The target is a carrier domain of mycosubtilin synthase subunit C from Bacillus subtilis. Its binding site is a mostly helical surface on which leucine and tyrosine side chains lie among histidines and other polar groups.

Target sequence: APRTLIEKQLAEIWKEVLAHSELGIKDNFFDVGGHSLKVLQLVDQINKVMGIKLHYHVVYEAPTIETMAHAIQAAA

The binder is a helical miniprotein of 80 residues.

Starting sequence: SNQYLKDAPKAESIIENIGAGASPEALREIIHVFQFQIDDLEKNIEEQEDPEAARIFLEALRPAREILKKLLARQIAADQ

Co-folded model of the target and the binder:
């Protein structure tokens, strides 16, 4: 379950992009239907909703909601 | 389910939506994402759960990458 505000925001965006209603914060994006096209959609939506400039490569380096949230927090 | 088959037909429309209005810097990053996926699939096609689905997706990514390259070239030329 999402624990922080950032994790809660990411969970909603991930569910929308992946069209998936059951996601845990430790689920790997690429194991639950993600691929390069979805990476583009995901990062674009994150940047729009959260007002940040997350780079696309971050999804490959931090492919879970939990690790992605940490990456976003570290860049703040 | 096999998202490669489901999403392969969508590649061009996704690129048009995200690539329109993207800066040259953003386009270069998007091209790198596609190149990474293409390289990975070319190296590991037989290791995929469904190699035929992966091949179909790969064949959709290549023309999408070329569309992105053309967009980048047009933006560079327009800055002249």
């Amino acid at each position: 379950a999402p624990r922080t505000l950032i994790e809660k925001q990411l969970a909603e965006i991930w569910k929308e992009v992946l069209a998936h209603s059951e996601l845990g914060i430790k689920d790997n994006f690429f194991d639950v239907g993600g691929h390069s096209l979805k990476v583009l959609q995901l990062v674009d939506q994150i940047n729009k909703v959260m007002g940040i400039k997350l780079h696309y490569h971050v999804v490959y380096e931090a492919p879970t909601i939990e690790t992605m949230a940490h990456a976003i927090q570290a860049a703040a | 389910s096999n998202q490669y088959l489901k999403d392969a037909p969508k590649a061009e429309s996704i690129i048009e939506n995200i690539g329109a209005g993207a800066s040259p810097e953003a386009l270069r990053e998007i091209i790198h994402v596609f190149q990474f996926q293409i390289d990975d699939l070319e190296k590991n096609i037989e290791e995929q759960e469904d190699p035929e689905a992966a091949r179909i997706f790969l064949e959709a990514l290549r023309p999408a990458r070329e569309i992105l390259k053309k967009l980048l070239a047009r933006q560079i030329a327009a800055d002249q």

In the starting complex, the binder's first helix lays A11, I14 and I18 across target L37 and L40, while its Q3, Y4 and D7 meet the more polar stretch around target G33, H35 and K38. The second helix, from E29 to Q37, spans the same leucines and reaches target S36, H55, Y56 and Y60. The third helix sets F57 against target H35 and L37.

All structures and binding effects described here are predicted by computation, and none is measured in a laboratory. Each candidate is made from the baseline, the best design up to that point, and is compared with it.

The first candidate carries Q37P in the second helix, and its predicted affinity is far lower than that of the starting design. The glutamine rests against target S36 and forms a hydrogen bond to its backbone. With proline, the binder has no reliable placement on the target. Proline lacks the side-chain amide and also tends to disrupt a helix, so either effect could be responsible.

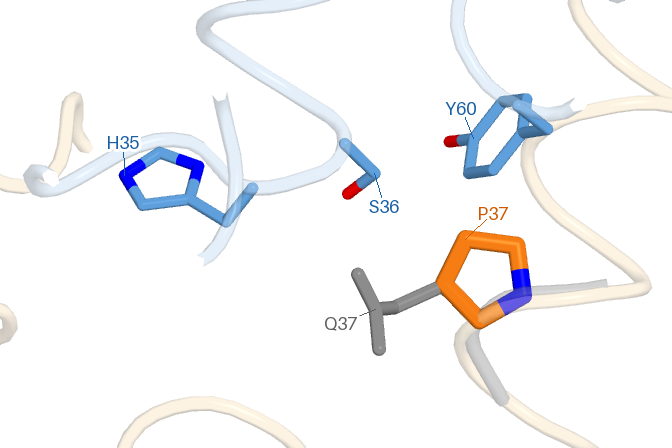
Q37P is laid onto the earlier design's pose near target H35, S36 and Y60, with the old side chain gray, the new one orange and target residues blue. These views use one predicted model apiece and draw its polar contacts as dashes; the text goes by what most predictions agree on, which may be fewer bonds.

With H32W, also in the second helix, predicted affinity is higher. The histidine makes no consistent contact with the target, whereas the tryptophan lies against target H57 and Y60. Its broad indole ring probably covers an aromatic patch that the smaller imidazole leaves exposed. H32W becomes part of the baseline.

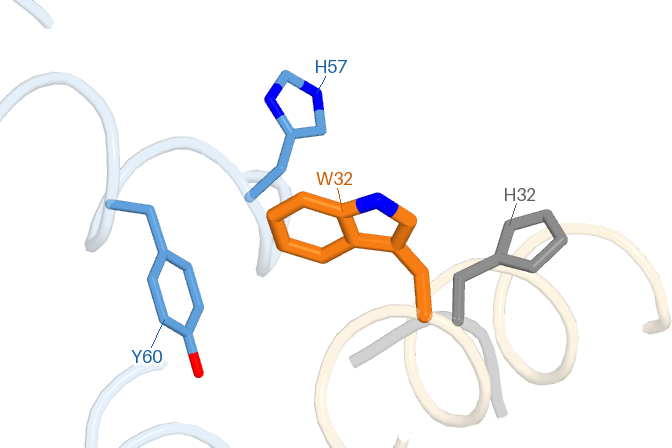
H32W is shown beside target H57 and Y60.

Changing that tryptophan to leucine, W32L, gives a much lower predicted affinity. In place of a ring seated against target H57 and Y60, there is now no well-defined complex. Hydrophobicity alone appears insufficient here: of histidine, leucine and tryptophan, the position favors the one with the largest flat surface. W32 stays.

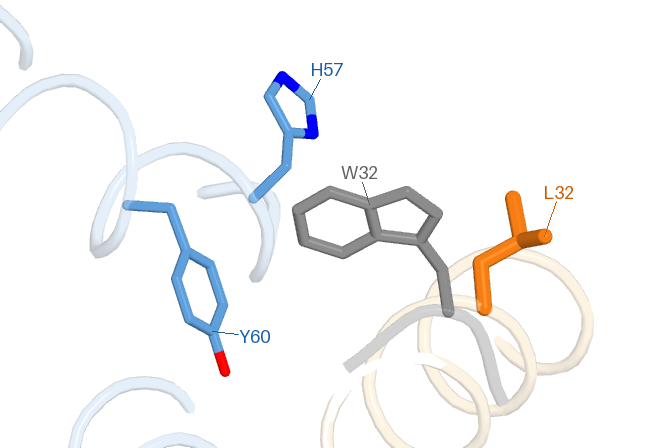
W32L is shown with target H57 and Y60.

Predicted affinity is also far lower for E29A. From the second helix, the glutamate lies along target H55 and Y56, hydrogen bonding to the histidine and to the tyrosine's backbone. Alanine can form neither bond, and the binder's position becomes uncertain, which suggests that these polar contacts anchor this end of the helix.

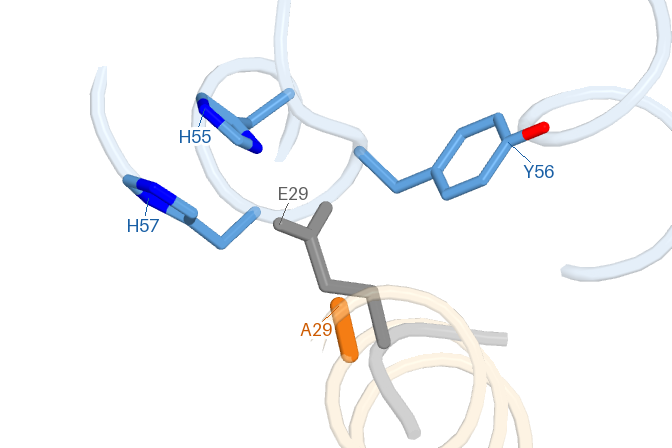
E29A appears alongside target H55, Y56 and H57.

E29D keeps the charge on a side chain one carbon shorter, and predicted affinity is lower. Aspartate still bonds to the backbone of target Y56, but gives up target H55 and bonds instead to the backbone and side chain of H57. Elsewhere, binder I14 shifts from target L37 to Q41, binder Y4 picks up L37, and binder F57 loses target H35 and L37. The shorter reach may draw the binder into a less favorable seating. The baseline retains glutamate.

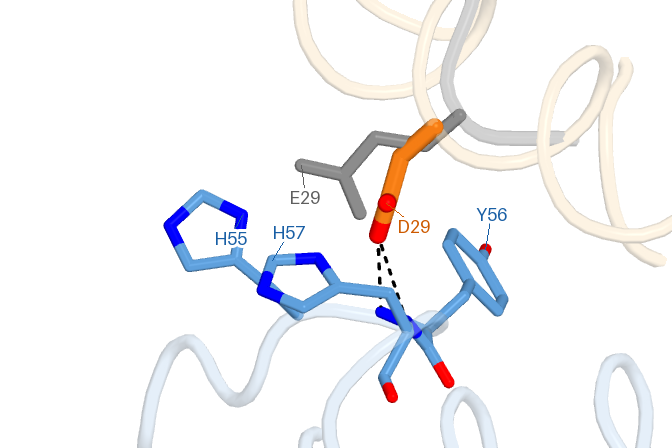
E29D is drawn with target H55, Y56 and H57.

At the neighboring position, the mutation I30Y lowers predicted affinity. Isoleucine fits against target L40 and Y56, while the tyrosine candidate cannot be placed with any certainty. A rigid ring with a polar tip is plausibly too bulky for this nonpolar contact.

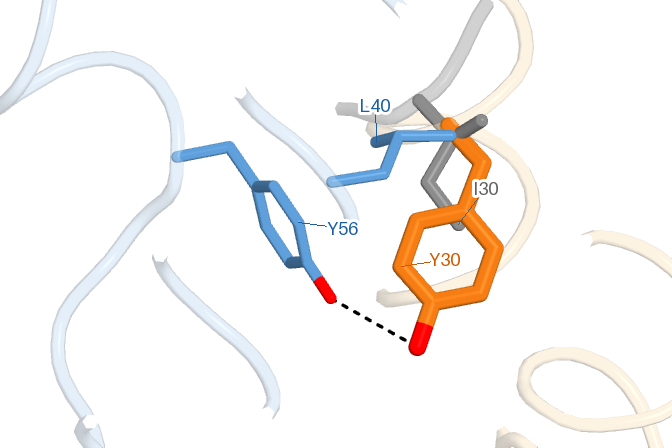
I30Y is shown next to target L40 and Y56.

One turn along the second helix, F34I gives a lower predicted affinity than the baseline. Phenylalanine covers target L37 and L40, but isoleucine only grazes these leucines and S36. The first helix gains contacts with target H35, L37 and Q41, yet binder F57 and L61 both lose target L37, and F57 also loses H35. In this sequence, the smaller side chain seems to loosen the hydrophobic center of the interface, and the mutation is not kept.

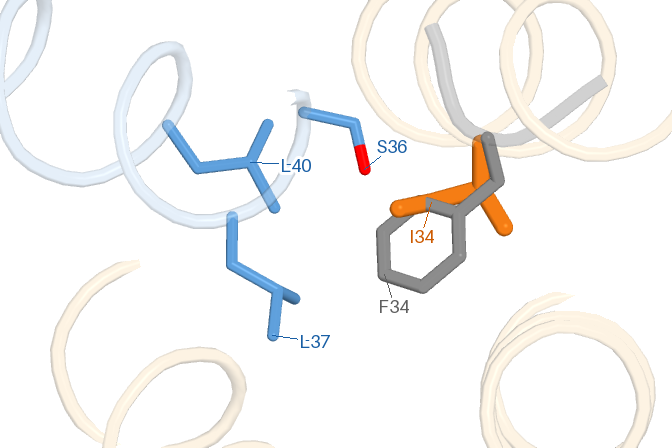
F34I is shown among target S36, L37 and L40.

For Q37N, predicted affinity is much lower. Asparagine retains an amide, but the modelled complex is no longer well defined. The likely difficulty is reach, since glutamine's extra carbon may be what brings its amide to the backbone of target S36. Together with the proline result, this suggests that the hydrogen bond itself matters.

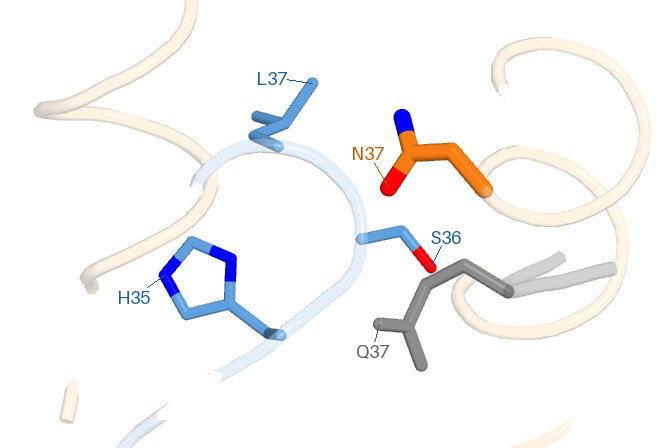
Q37N appears with target H35, S36 and L37.

V33I adds a single carbon to a side chain of the second helix, and predicted affinity is far lower. In the baseline, valine nestles among target S36, L40 and Y60. The isoleucine candidate yields no dependable arrangement, so the cause can only be inferred: the space may be so snug that a larger group holds the helix away from the target.

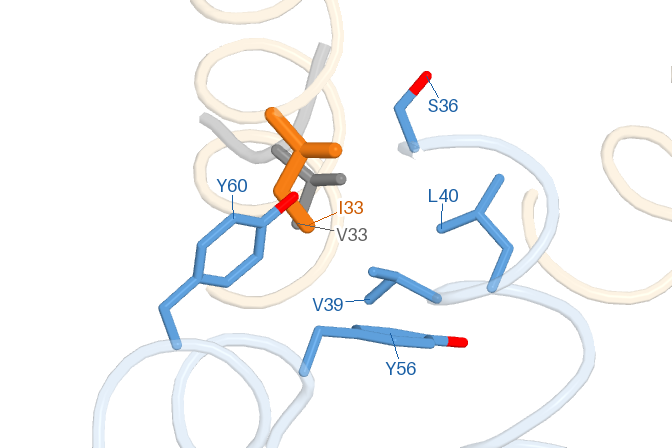
V33I is drawn with target S36, V39, L40, Y56 and Y60.

Near the start of the first helix, Q3M results in a lower predicted affinity. Glutamine only brushes target G33, H35 and K38. Methionine makes fuller contact with G33 and H35, and binder I14 gains target Q41, so the contacts do not explain the loss. A polar side chain may simply suit this edge of the site better.

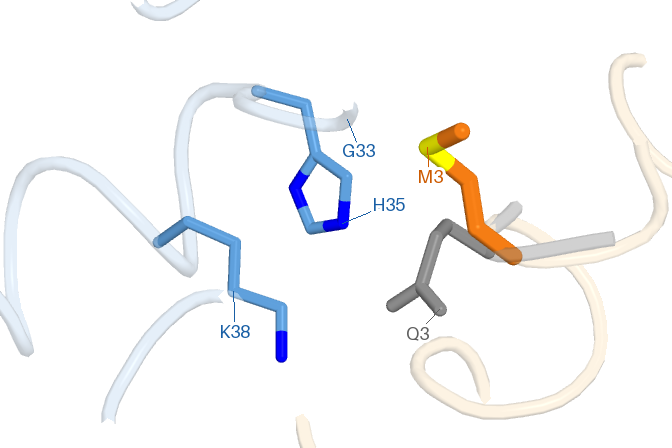
Q3M is shown near target G33, H35 and K38.

Predicted affinity is much lower with D7N, one turn further along. Aspartate sits against target H35, hydrogen bonds to it, and forms a salt bridge with target K38. Asparagine is almost the same size but neutral, and with it the binder finds no convincing position. The negative charge is therefore probably central to what D7 contributes.

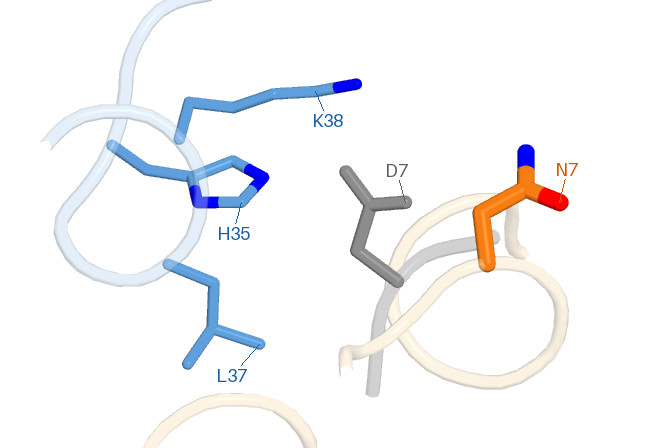
D7N is laid onto the earlier design's pose beside target H35, L37 and K38.

The candidate bearing F34Y has a far lower predicted affinity. Tyrosine adds only a hydroxyl to the ring that covers target L37 and L40, yet the complex can no longer be modelled reliably. Leucine side chains offer no hydrogen-bond partner, so the hydroxyl may be costly to bury, or there may be no room for it. The baseline remains the starting design plus H32W.

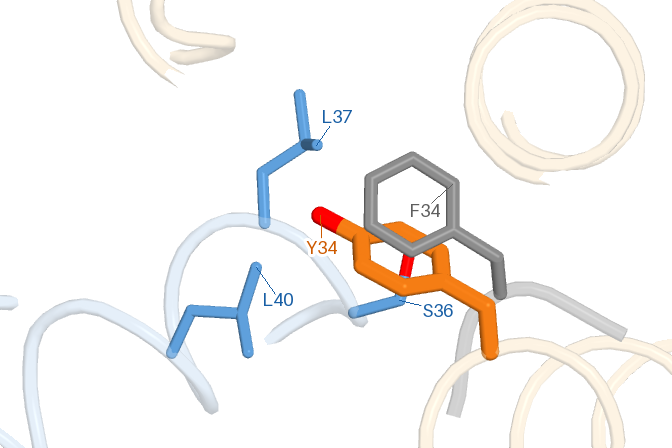
F34Y is shown with target S36, L37 and L40.

When I30M is introduced, predicted affinity is higher. Methionine keeps the contacts that isoleucine makes with target L40 and Y56. The gains appear on the first helix, where binder I14 reaches target Q41 and binder I18 reaches Q41 and D44. A flexible, unbranched chain may adapt to the space as tyrosine cannot, letting the adjacent helix settle against the target. I30M is carried forward.

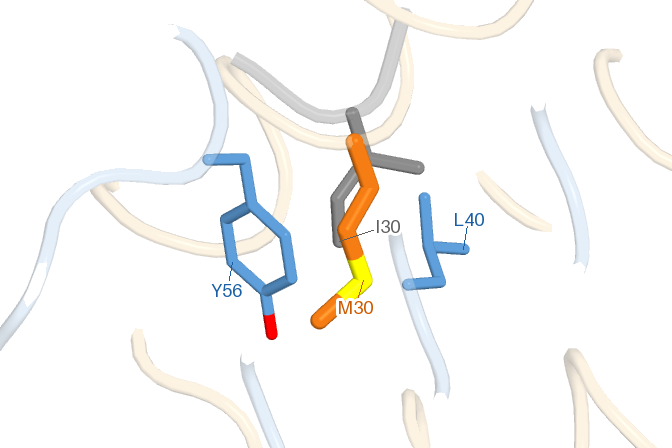
I30M appears beside target L40 and Y56.

M30V, at the same position, makes predicted affinity much lower. Valine only skims target L40 and Y56, which methionine contacts fully. Binder I14 moves from target Q41 toward L40 and binder V33 picks up Y56, while binder Q3 and A11 lose target G33 and L37, respectively. Valine is apparently too short to fill the space, and the rearrangement does not compensate. Methionine stays.

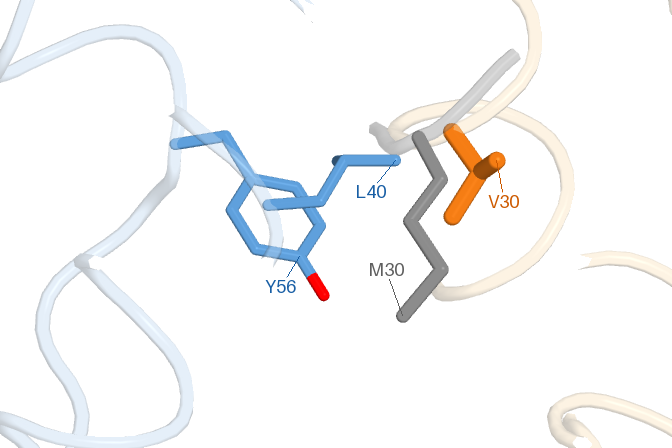
M30V is drawn next to target L40 and Y56.

Predicted affinity is higher with F36K in the second helix. Both side chains lie against target Y60, so the contacts give no clear reason. Lysine can offer a tyrosine ring both a hydrocarbon stem and a positive charge, and it tolerates water better than phenylalanine does. Any of these properties might help at the margin of an interface. F36K joins H32W and I30M in the baseline.

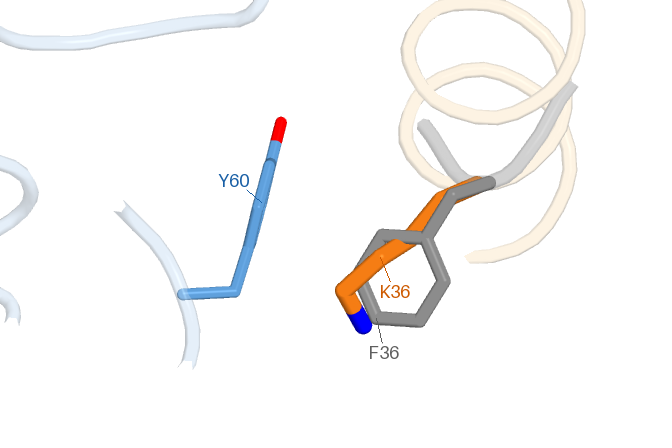
F36K is shown with target Y60.

F34I is tried again on this baseline, and now its predicted affinity is higher. Phenylalanine here contacts target S36, L37 and L40. Isoleucine sits against L40 alone, while binder I15 gains target L37, and this time binder F57 and L61 keep their hold on that leucine. The two backgrounds differ by I30M/F36K. Methionine is a plausible influence because it shares target L40 with binder position 34, but no candidate separates the roles of the two mutations in this reversal. F34I is kept.

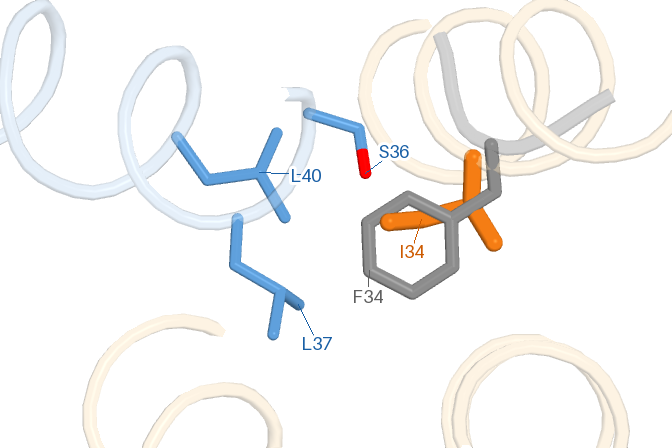
F34I is drawn with target S36, L37 and L40.

The best design overall carries I30M/H32W/F34I/F36K. Its predicted affinity is far higher than that of the starting design, and its interface is modelled with confidence.

Final sequence: SNQYLKDAPKAESIIENIGAGASPEALREMIWVIQKQIDDLEKNIEEQEDPEAARIFLEALRPAREILKKLLARQIAADQ

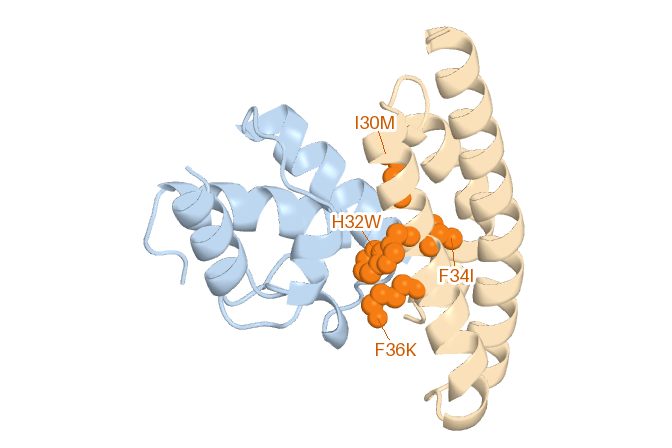
The whole final complex shows the target in pale blue and the binder in pale orange, with the side chains of I30M/H32W/F34I/F36K as orange spheres.

Against this target, the predictions favor a closely fitted nonpolar center held by polar anchors. Binder D7 supplies a negative charge to target H35 and K38, binder E29 bonds to target H55 and the backbone of Y56, and binder Q37 bonds to the backbone of target S36. Neutralizing position 7, shortening position 29 or 37, or placing proline at 37 is disfavored.

Between these anchors, target L37 and L40 are covered by binder A11, I14, I15, I18, M30, V33, I34, F57 and L61. Position 30 does best with a long, flexible side chain, and poorly with short valine or bulky tyrosine. Position 33 favors valine over even the slightly larger isoleucine. Position 34 takes a nonpolar group, either phenylalanine or isoleucine depending on the surrounding sequence, and tyrosine is best avoided there.

At the edges, the predictions favor a large aromatic ring over leucine at binder position 32, facing target H57 and Y60. They also prefer lysine at binder position 36 and glutamine at position 3 to the more hydrophobic alternatives tried.